The target is a NifU-like protein from the Terrabacteria group, possibly a single domain of it: MSYGNIENLYRQVIMDHYKTPRNKGLKNDDENYINVHIKNPTCGDDITIQVKIKDNIIEDVKHDGTGCSISMSAASVMTETIKGKKTDEALKIMTNYVNMVKGDDFDEELEMGDAMVYQGVSQFPARFKCATIAWKALNKAIEKSKE

The starting design is a 92-residue minibinder: GPSNLSPMQWELFFIAEARLNKLRRDRDAYFALLDRMMEVLAANPGKSMEELFELLKPLMREFLRSQGVSEEQIEETLQAMQEEVDEAMRRQ

Predicted starting complex, target first:
Amino acid sequence: MSYGNIENLYRQVIMDHYKTPRNKGLKNDDENYINVHIKNPTCGDDITIQVKIKDNIIEDVKHDGTGCSISMSAASVMTETIKGKKTDEALKIMTNYVNMVKGDDFDEELEMGDAMVYQGVSQFPARFKCATIAWKALNKAIEKSKE
Amino acid sequence: GPSNLSPMQWELFFIAEARLNKLRRDRDAYFALLDRMMEVLAANPGKSMEELFELLKPLMREFLRSQGVSEEQIEETLQAMQEEVDEAMRRQ
């Protein structure tokens, strides 16, 4: 499978997760969720991530917001990628994903599921922030869990 | 396949799509617009990014009007896209 092909990313992952987002919808009455609200003023992304962490395991991740197809699909993909993982593994995946999106060296053998297909974004520097905003929110949520 | 777009055509598509989604109200109409935009791009190989953008503008205006967006906001949105198109062309 070619991971650097933007056509594959758009057709197989972006449209699937954009039209049928996974883990969308915030939990309003559960204090065990850590909330992070983040905006990207360049493309108008406005996303909230909720993470439930117990014993350093990400038990649940929710998202909601508005934004471009790349940012909304990436949020959906992020939630599927890291749900059930330990927080340190999730941060390792996040770092690898961000390197990949920016066209930097990354570990091609690290299991990232559908997130790997976002390598196609590296051709479009103006879209790097769209592809990474949800992962940035995840990082902030994990940092908050340790305070 | 049906939308075998060049990298330049994909970049223009993402420039436009990034701003349209924030203003849409009808999800199905929005996805239909995205499909139509890809068809226009695929049908016009060899045109510059500026030429392709001019072809997309009438489609985007009609869509935004149908979503209740004011004429002023429509033109502001298209101008913001134009600025990003200009920047993308300078990078080539």

The target site includes helical residues I6, E7, Y10, R11, I14, Y18, K19, S69, I70, Q123 and R127, with C43, G44, G67, C68 and F124 in loops and strands. The binder faces it mainly with its first two helices. All structures and outcomes here are computed predictions, untested by experiment. Each trial mutates the reference, the best design so far, which is initially the starting design.

## Trial 1: E84D

Binder E84, in helix 4, forms a salt bridge with target R127. Does E84D damage binding?

It doesn't; predicted binding is stable, and the reference stays. The shorter aspartate makes no lasting contact with the target, which suggests the salt bridge contributes little.

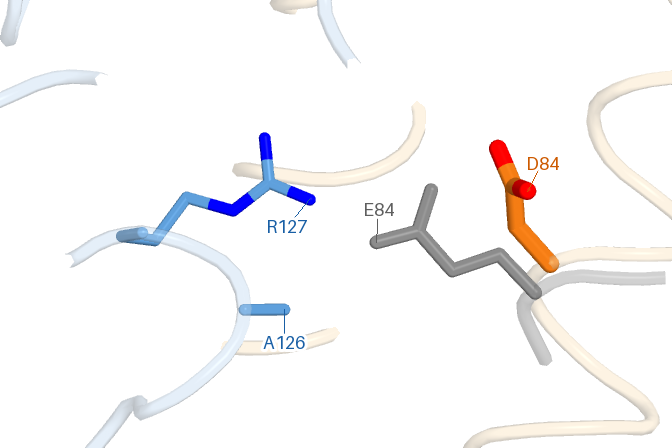
E84D near target A126 and R127, with the old side chain gray, the new one orange and target residues blue. In every panel, a dashed line is a polar contact in that particular model; the text counts only contacts that most of the models share.

## Trial 2: K22Q

Binder loop residue K22 rests against target G44. Is K22Q likely to harm binding?

No, it is likely neutral and is not kept. Glutamine hydrogen-bonds to the backbone of target C43 instead, apparently an even trade.

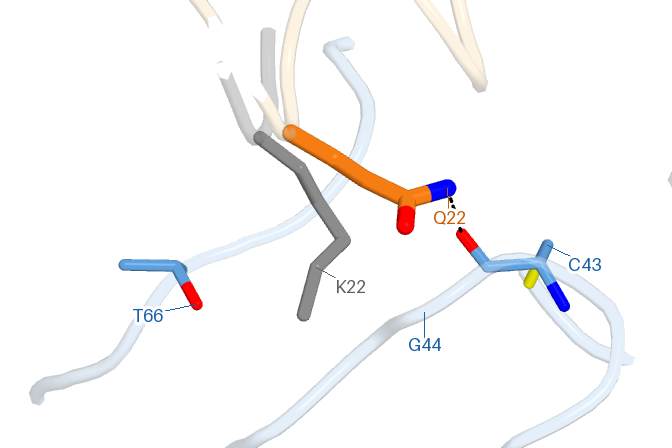
K22Q with target C43, G44 and T66.

## Trial 3: E11K + F13L + L34K

In binder helix 1, E11 lies against target F124 and F13 against target Y10, which L34 of helix 2 only grazes. Is E11K + F13L + L34K a stronger or weaker binder than the reference?

Much weaker, by prediction, and it is dropped. No reliable binding arrangement emerges. Losing an aromatic ring or adding positive charge could be responsible, but the mutations are not tested separately.

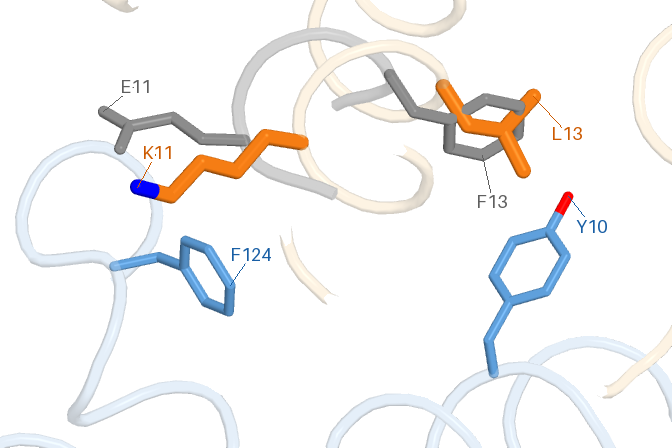
E11K and F13L with target Y10 and F124.

## Trial 4: M38W

Binder M38, in helix 2, packs against target Y10. Relative to the reference, does M38W bind more tightly or more loosely?

More loosely, as modelled, so methionine stays. Tryptophan still meets target Y10, but binder S3 loses its hydrogen bond to target E7. The bulky, rigid ring may nudge the binder out of position.

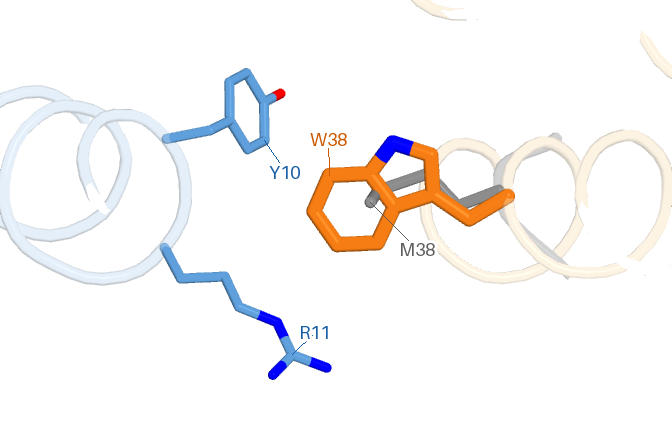
M38W with target Y10 and R11.

## Trial 5: E17D

Binder E17, in helix 1, sits against target S69 and hydrogen-bonds to both its side chain and its backbone. What is the expected binding outcome of E17D?

Likely improved, and this variant becomes the reference. Aspartate keeps the target S69 contacts and also packs against C68, while the backbone of binder F14 gains a hydrogen bond to target R127. A side chain one carbon shorter probably lets the helix settle closer.

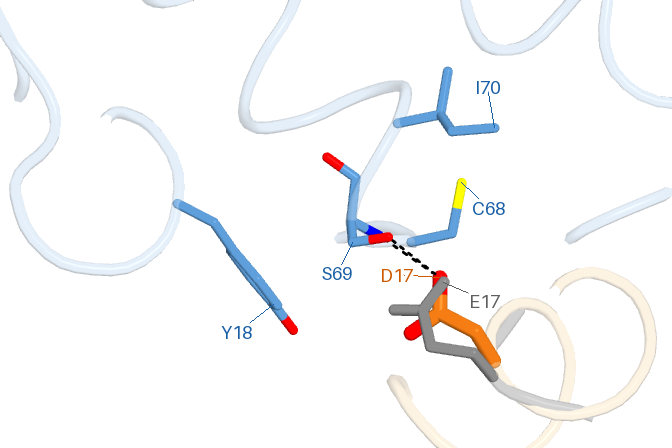
E17D with target Y18, C68, S69 and I70.

## Trial 6: A18K + R19I + E84F

In binder helix 1, A18 brushes target C43, C68 and R127, and R19 hydrogen-bonds to the backbone of target T42. Binder E84 pairs with target R127. Is A18K + R19I + E84F a help, a hindrance or neither?

Neither, really, according to the prediction, and the reference stands. Binder K18 packs against target C43 but brings positive charge near target R127. Binder I19 and F84 find no stable partner, and binder R27 and F31 lose packing against target K19 and M15, respectively. Gains and losses may cancel, and the salt bridge again looks dispensable.

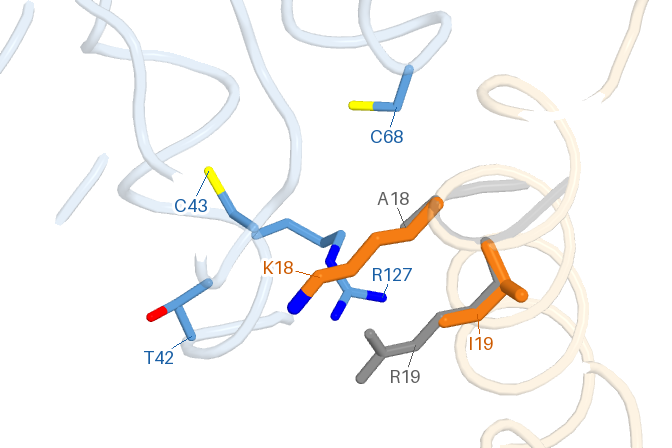
A18K and R19I with target T42, C43, C68 and R127.

## Trial 7: W10F

Binder W10, in helix 1, contacts target I6, E7, Y10 and F124. Does W10F damage binding?

It doesn't; predicted binding improves, and F10 joins D17 in the reference. Phenylalanine touches the same residues, while binder R27 and F31 lose packing against target K19 and M15. These contacts don't explain the gain, though the smaller ring may fit more comfortably.

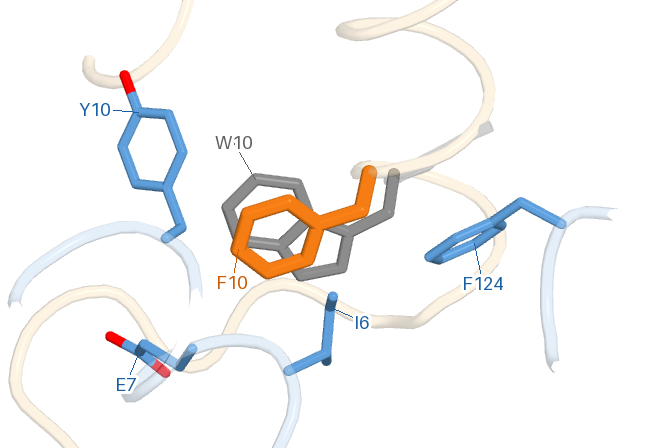
W10F with target I6, E7, Y10 and F124.

## Trial 8: G1H + F14D + M38Y

Binder G1, at the chain's tip, skims target E7, and binder M38 meets target Y10. Binder F14, in helix 1, nestles among target I6, I14, I70, F124 and R127. Is G1H + F14D + M38Y likely to harm binding?

Yes, it is likely very harmful and is discarded. The variant cannot be placed on the target with confidence. Putting a charged aspartate into a largely hydrophobic pocket is the most plausible cause, though the other mutations may contribute.

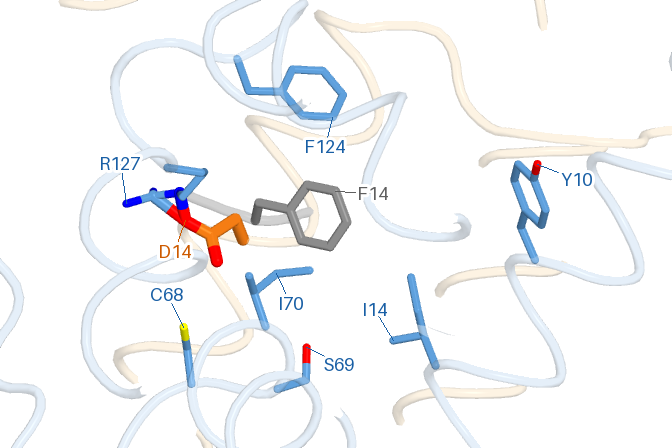
F14D with target Y10, I14, I70, F124 and R127.

## Trial 9: N21H + R24Y + L34Q

Binder N21, at the end of helix 1, hydrogen-bonds to the backbone of target C43 and lies against G67 and C68. Binder loop residue R24 hydrogen-bonds to target Y18, which binder L34 just reaches. Is N21H + R24Y + L34Q a stronger or weaker binder than the reference?

It is predicted to be stronger, and all three mutations are carried forward. Histidine keeps asparagine's contacts, adding a hydrogen bond to the target G67 backbone and packing against G44. Binder Y24 and Q34 touch the target only lightly, and binder F10 and Y30 lose contact with target F124 and Y18, respectively. A polar ring plausibly suits the exposed backbone around these glycines, but no variant isolates its effect.

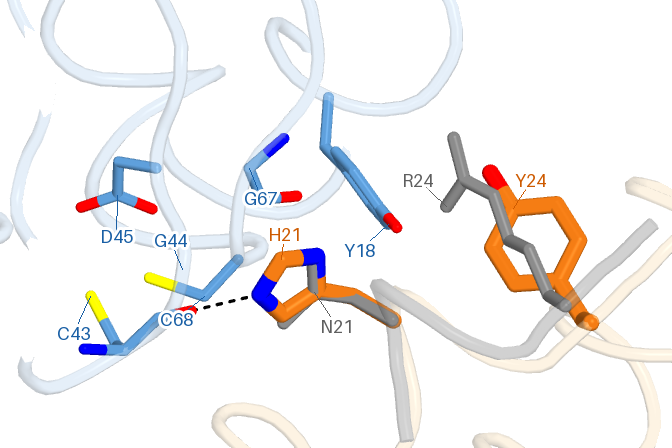
N21H and R24Y with target Y18, C43, G44, G67 and C68.

## Trial 10: P7L + E11Y + R27S

In binder helix 1, P7 touches target Q123 and E11 touches target F124. Binder R27, in helix 2, hydrogen-bonds to the backbone of target K19. Does P7L + E11Y + R27S bind more tightly or more loosely than the reference?

Far more loosely, as computed, and none is kept. Binder L7 touches target Q123 and F124, and binder Y11 meets F124, but binder S27 has no lasting contact. Binder L5, F10 and F13 lose their contacts with target E7, I6 and Y10, respectively. New contacts, including a salt bridge from binder D35 to target K19, suggest the binder has shifted into a poorer fit.

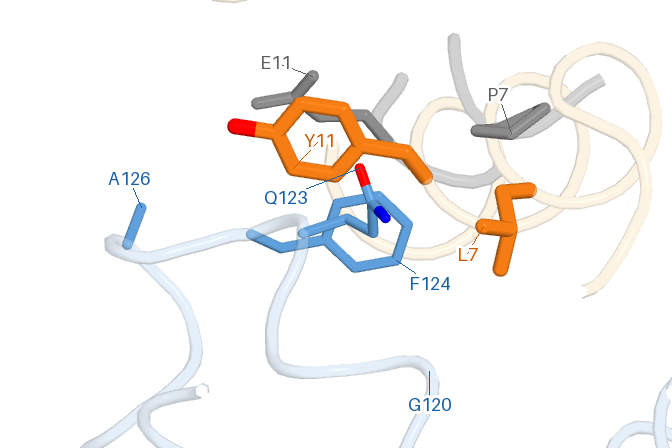
P7L and E11Y with target G120, Q123, F124 and A126.

## Trial 11: D17E

Binder D17 packs against target C68 and S69 and hydrogen-bonds to the latter. What binding outcome is expected for D17E?

Likely impaired, so aspartate remains. Glutamate preserves the target S69 hydrogen bonds but loses C68, while binder F14 parts from target I14 and binder H21 from target G44. As trial 5 suggests, the longer side chain seems to hold the helix away.

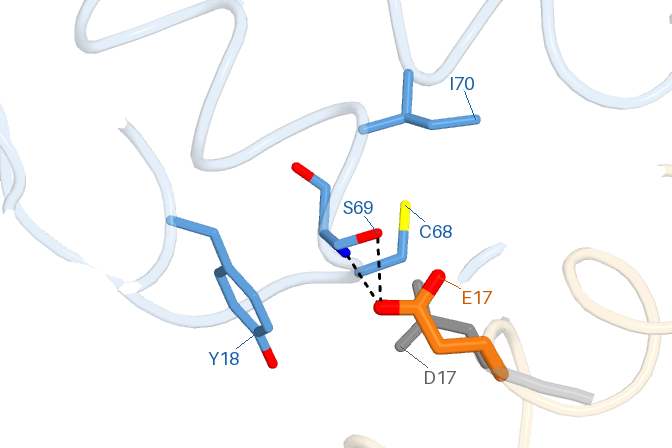
D17E with target Y18, C68, S69 and I70.

## Trial 12: F31H

Binder F31, in helix 2, leans on target Y18 and K19. Is F31H a help, a hindrance or neither?

A major hindrance to predicted binding, and it is set aside. Histidine retains target Y18 but loses K19. Farther off, binder L5 loses target E7, and binder F10 slips from target I6 and E7 toward R11. Phenylalanine's larger, nonpolar ring may help keep the whole interface aligned.

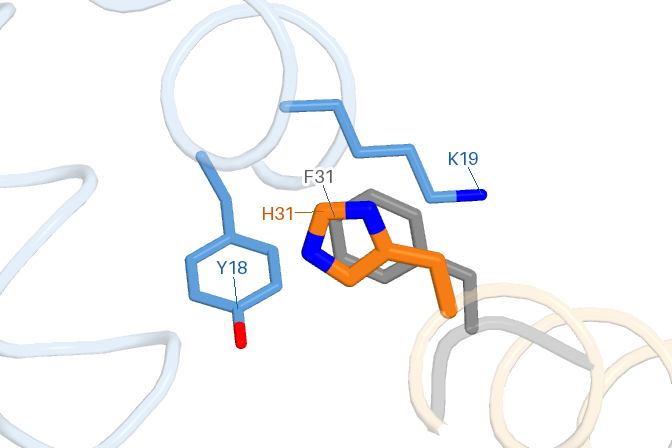
F31H with target Y18 and K19.

## Trial 13: P7Y

Binder P7, at the start of helix 1, rests on target Q123. Does P7Y damage binding?

It does; predicted binding suffers, and proline stays. Tyrosine touches both target Q123 and F124, so the contacts don't explain the decline. Proline often suits the first turn of a helix and may help shape this one.

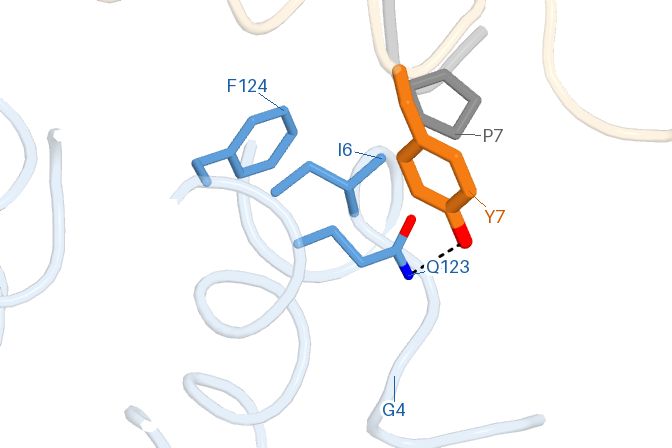
P7Y with target G4, I6, Q123 and F124.

## Trial 14: F10L + R27E + M38E

Binder F10 contacts target I6, E7 and Y10, binder R27 bonds to the target K19 backbone, and binder M38 meets target Y10. Is F10L + R27E + M38E likely to harm binding?

Yes, it is likely harmful, and the reference is unchanged. Binder L10 misses target E7, and binder E27 has no stable partner. Binder L5 and F14 also lose target E7 and I6, respectively. Binder E38 adds a hydrogen bond to target Y10, and binder D35 pairs with target K19, but these apparently fail to compensate. No single mutation can be blamed.

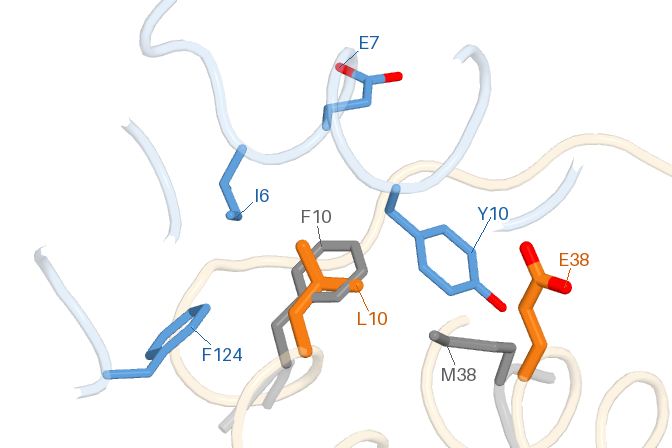
F10L and M38E with target I6, E7, Y10 and F124.

## Trial 15: H21I

Binder H21 hydrogen-bonds to the backbones of target C43 and G67 and packs against G44, G67 and C68. Is H21I a stronger or weaker binder than the reference?

It is predicted to be far weaker, with no dependable bound position, so histidine stays. Unlike asparagine or histidine, isoleucine has no side-chain hydrogen-bonding groups, probably leaving the target's backbone here without a partner.

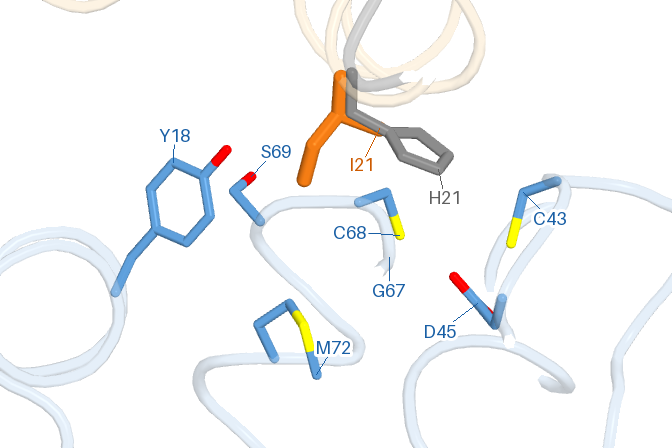
H21I laid onto the reference's pose, with target C43, G67 and C68.

## Trial 16: D17A

Binder D17 lies against target C68 and S69, hydrogen-bonding to the serine's side chain and backbone. Does D17A bind more tightly or more loosely than the reference?

Much more loosely, as modelled, and it is rejected. No convincing complex forms. Alanine lacks the carboxylate that aspartate and glutamate offer target S69, so shortness alone seems insufficient.

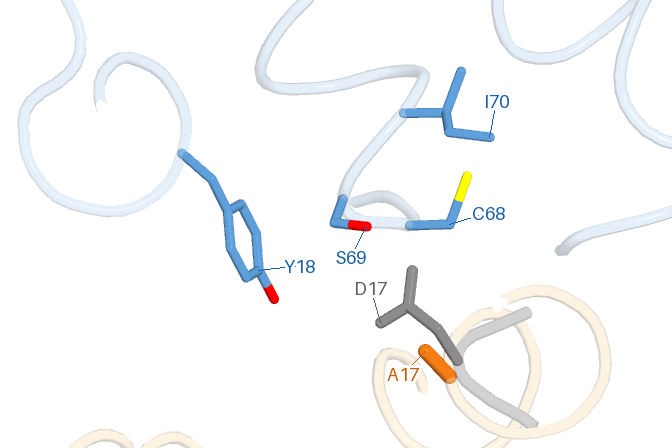
D17A laid onto the reference's pose, with target Y18, C68, S69 and I70.

## What the predictions favor

The best design, from trial 9, carries W10F + E17D + N21H + R24Y + L34Q: GPSNLSPMQFELFFIADARLHKLYRDRDAYFALQDRMMEVLAANPGKSMEELFELLKPLMREFLRSQGVSEEQIEETLQAMQEEVDEAMRRQ

Its modelled interface is confident, and it is predicted to bind far better than the starting design.

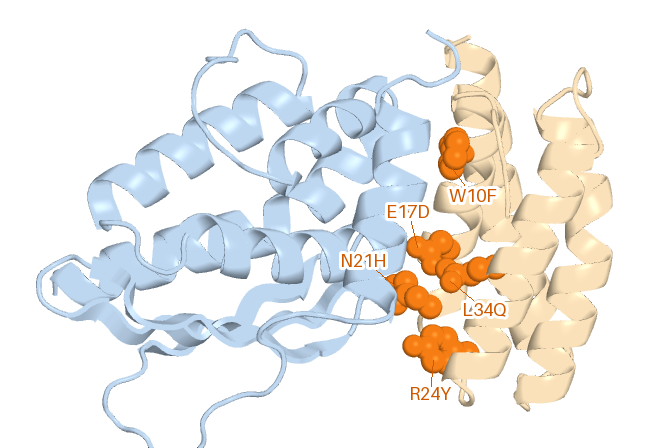
The final complex, with the target pale blue, the binder pale orange and side chains that differ from the start as orange spheres.

The predictions favor two polar anchors on binder helix 1. Position 17 needs a short acid, aspartate, at target C68 and S69. Position 21 suits a hydrogen-bonding side chain facing the target's C43 and G67 backbones, with histidine in the best design.

Around these anchors, the predictions favor phenylalanine at binder position 10 against target I6, E7 and Y10, and at 31 against target Y18 and K19. Binder F14, in the pocket by target I70, and binder F13 and R27 also look worth keeping, although they change only alongside other mutations. Binder positions 22 and 84 appear tolerant.

Substitutions to avoid in the binder are bulky rings at 7 and 38, tryptophan at 10, histidine at 31, glutamate or alanine at 17, isoleucine at 21 and probably a charge at 14.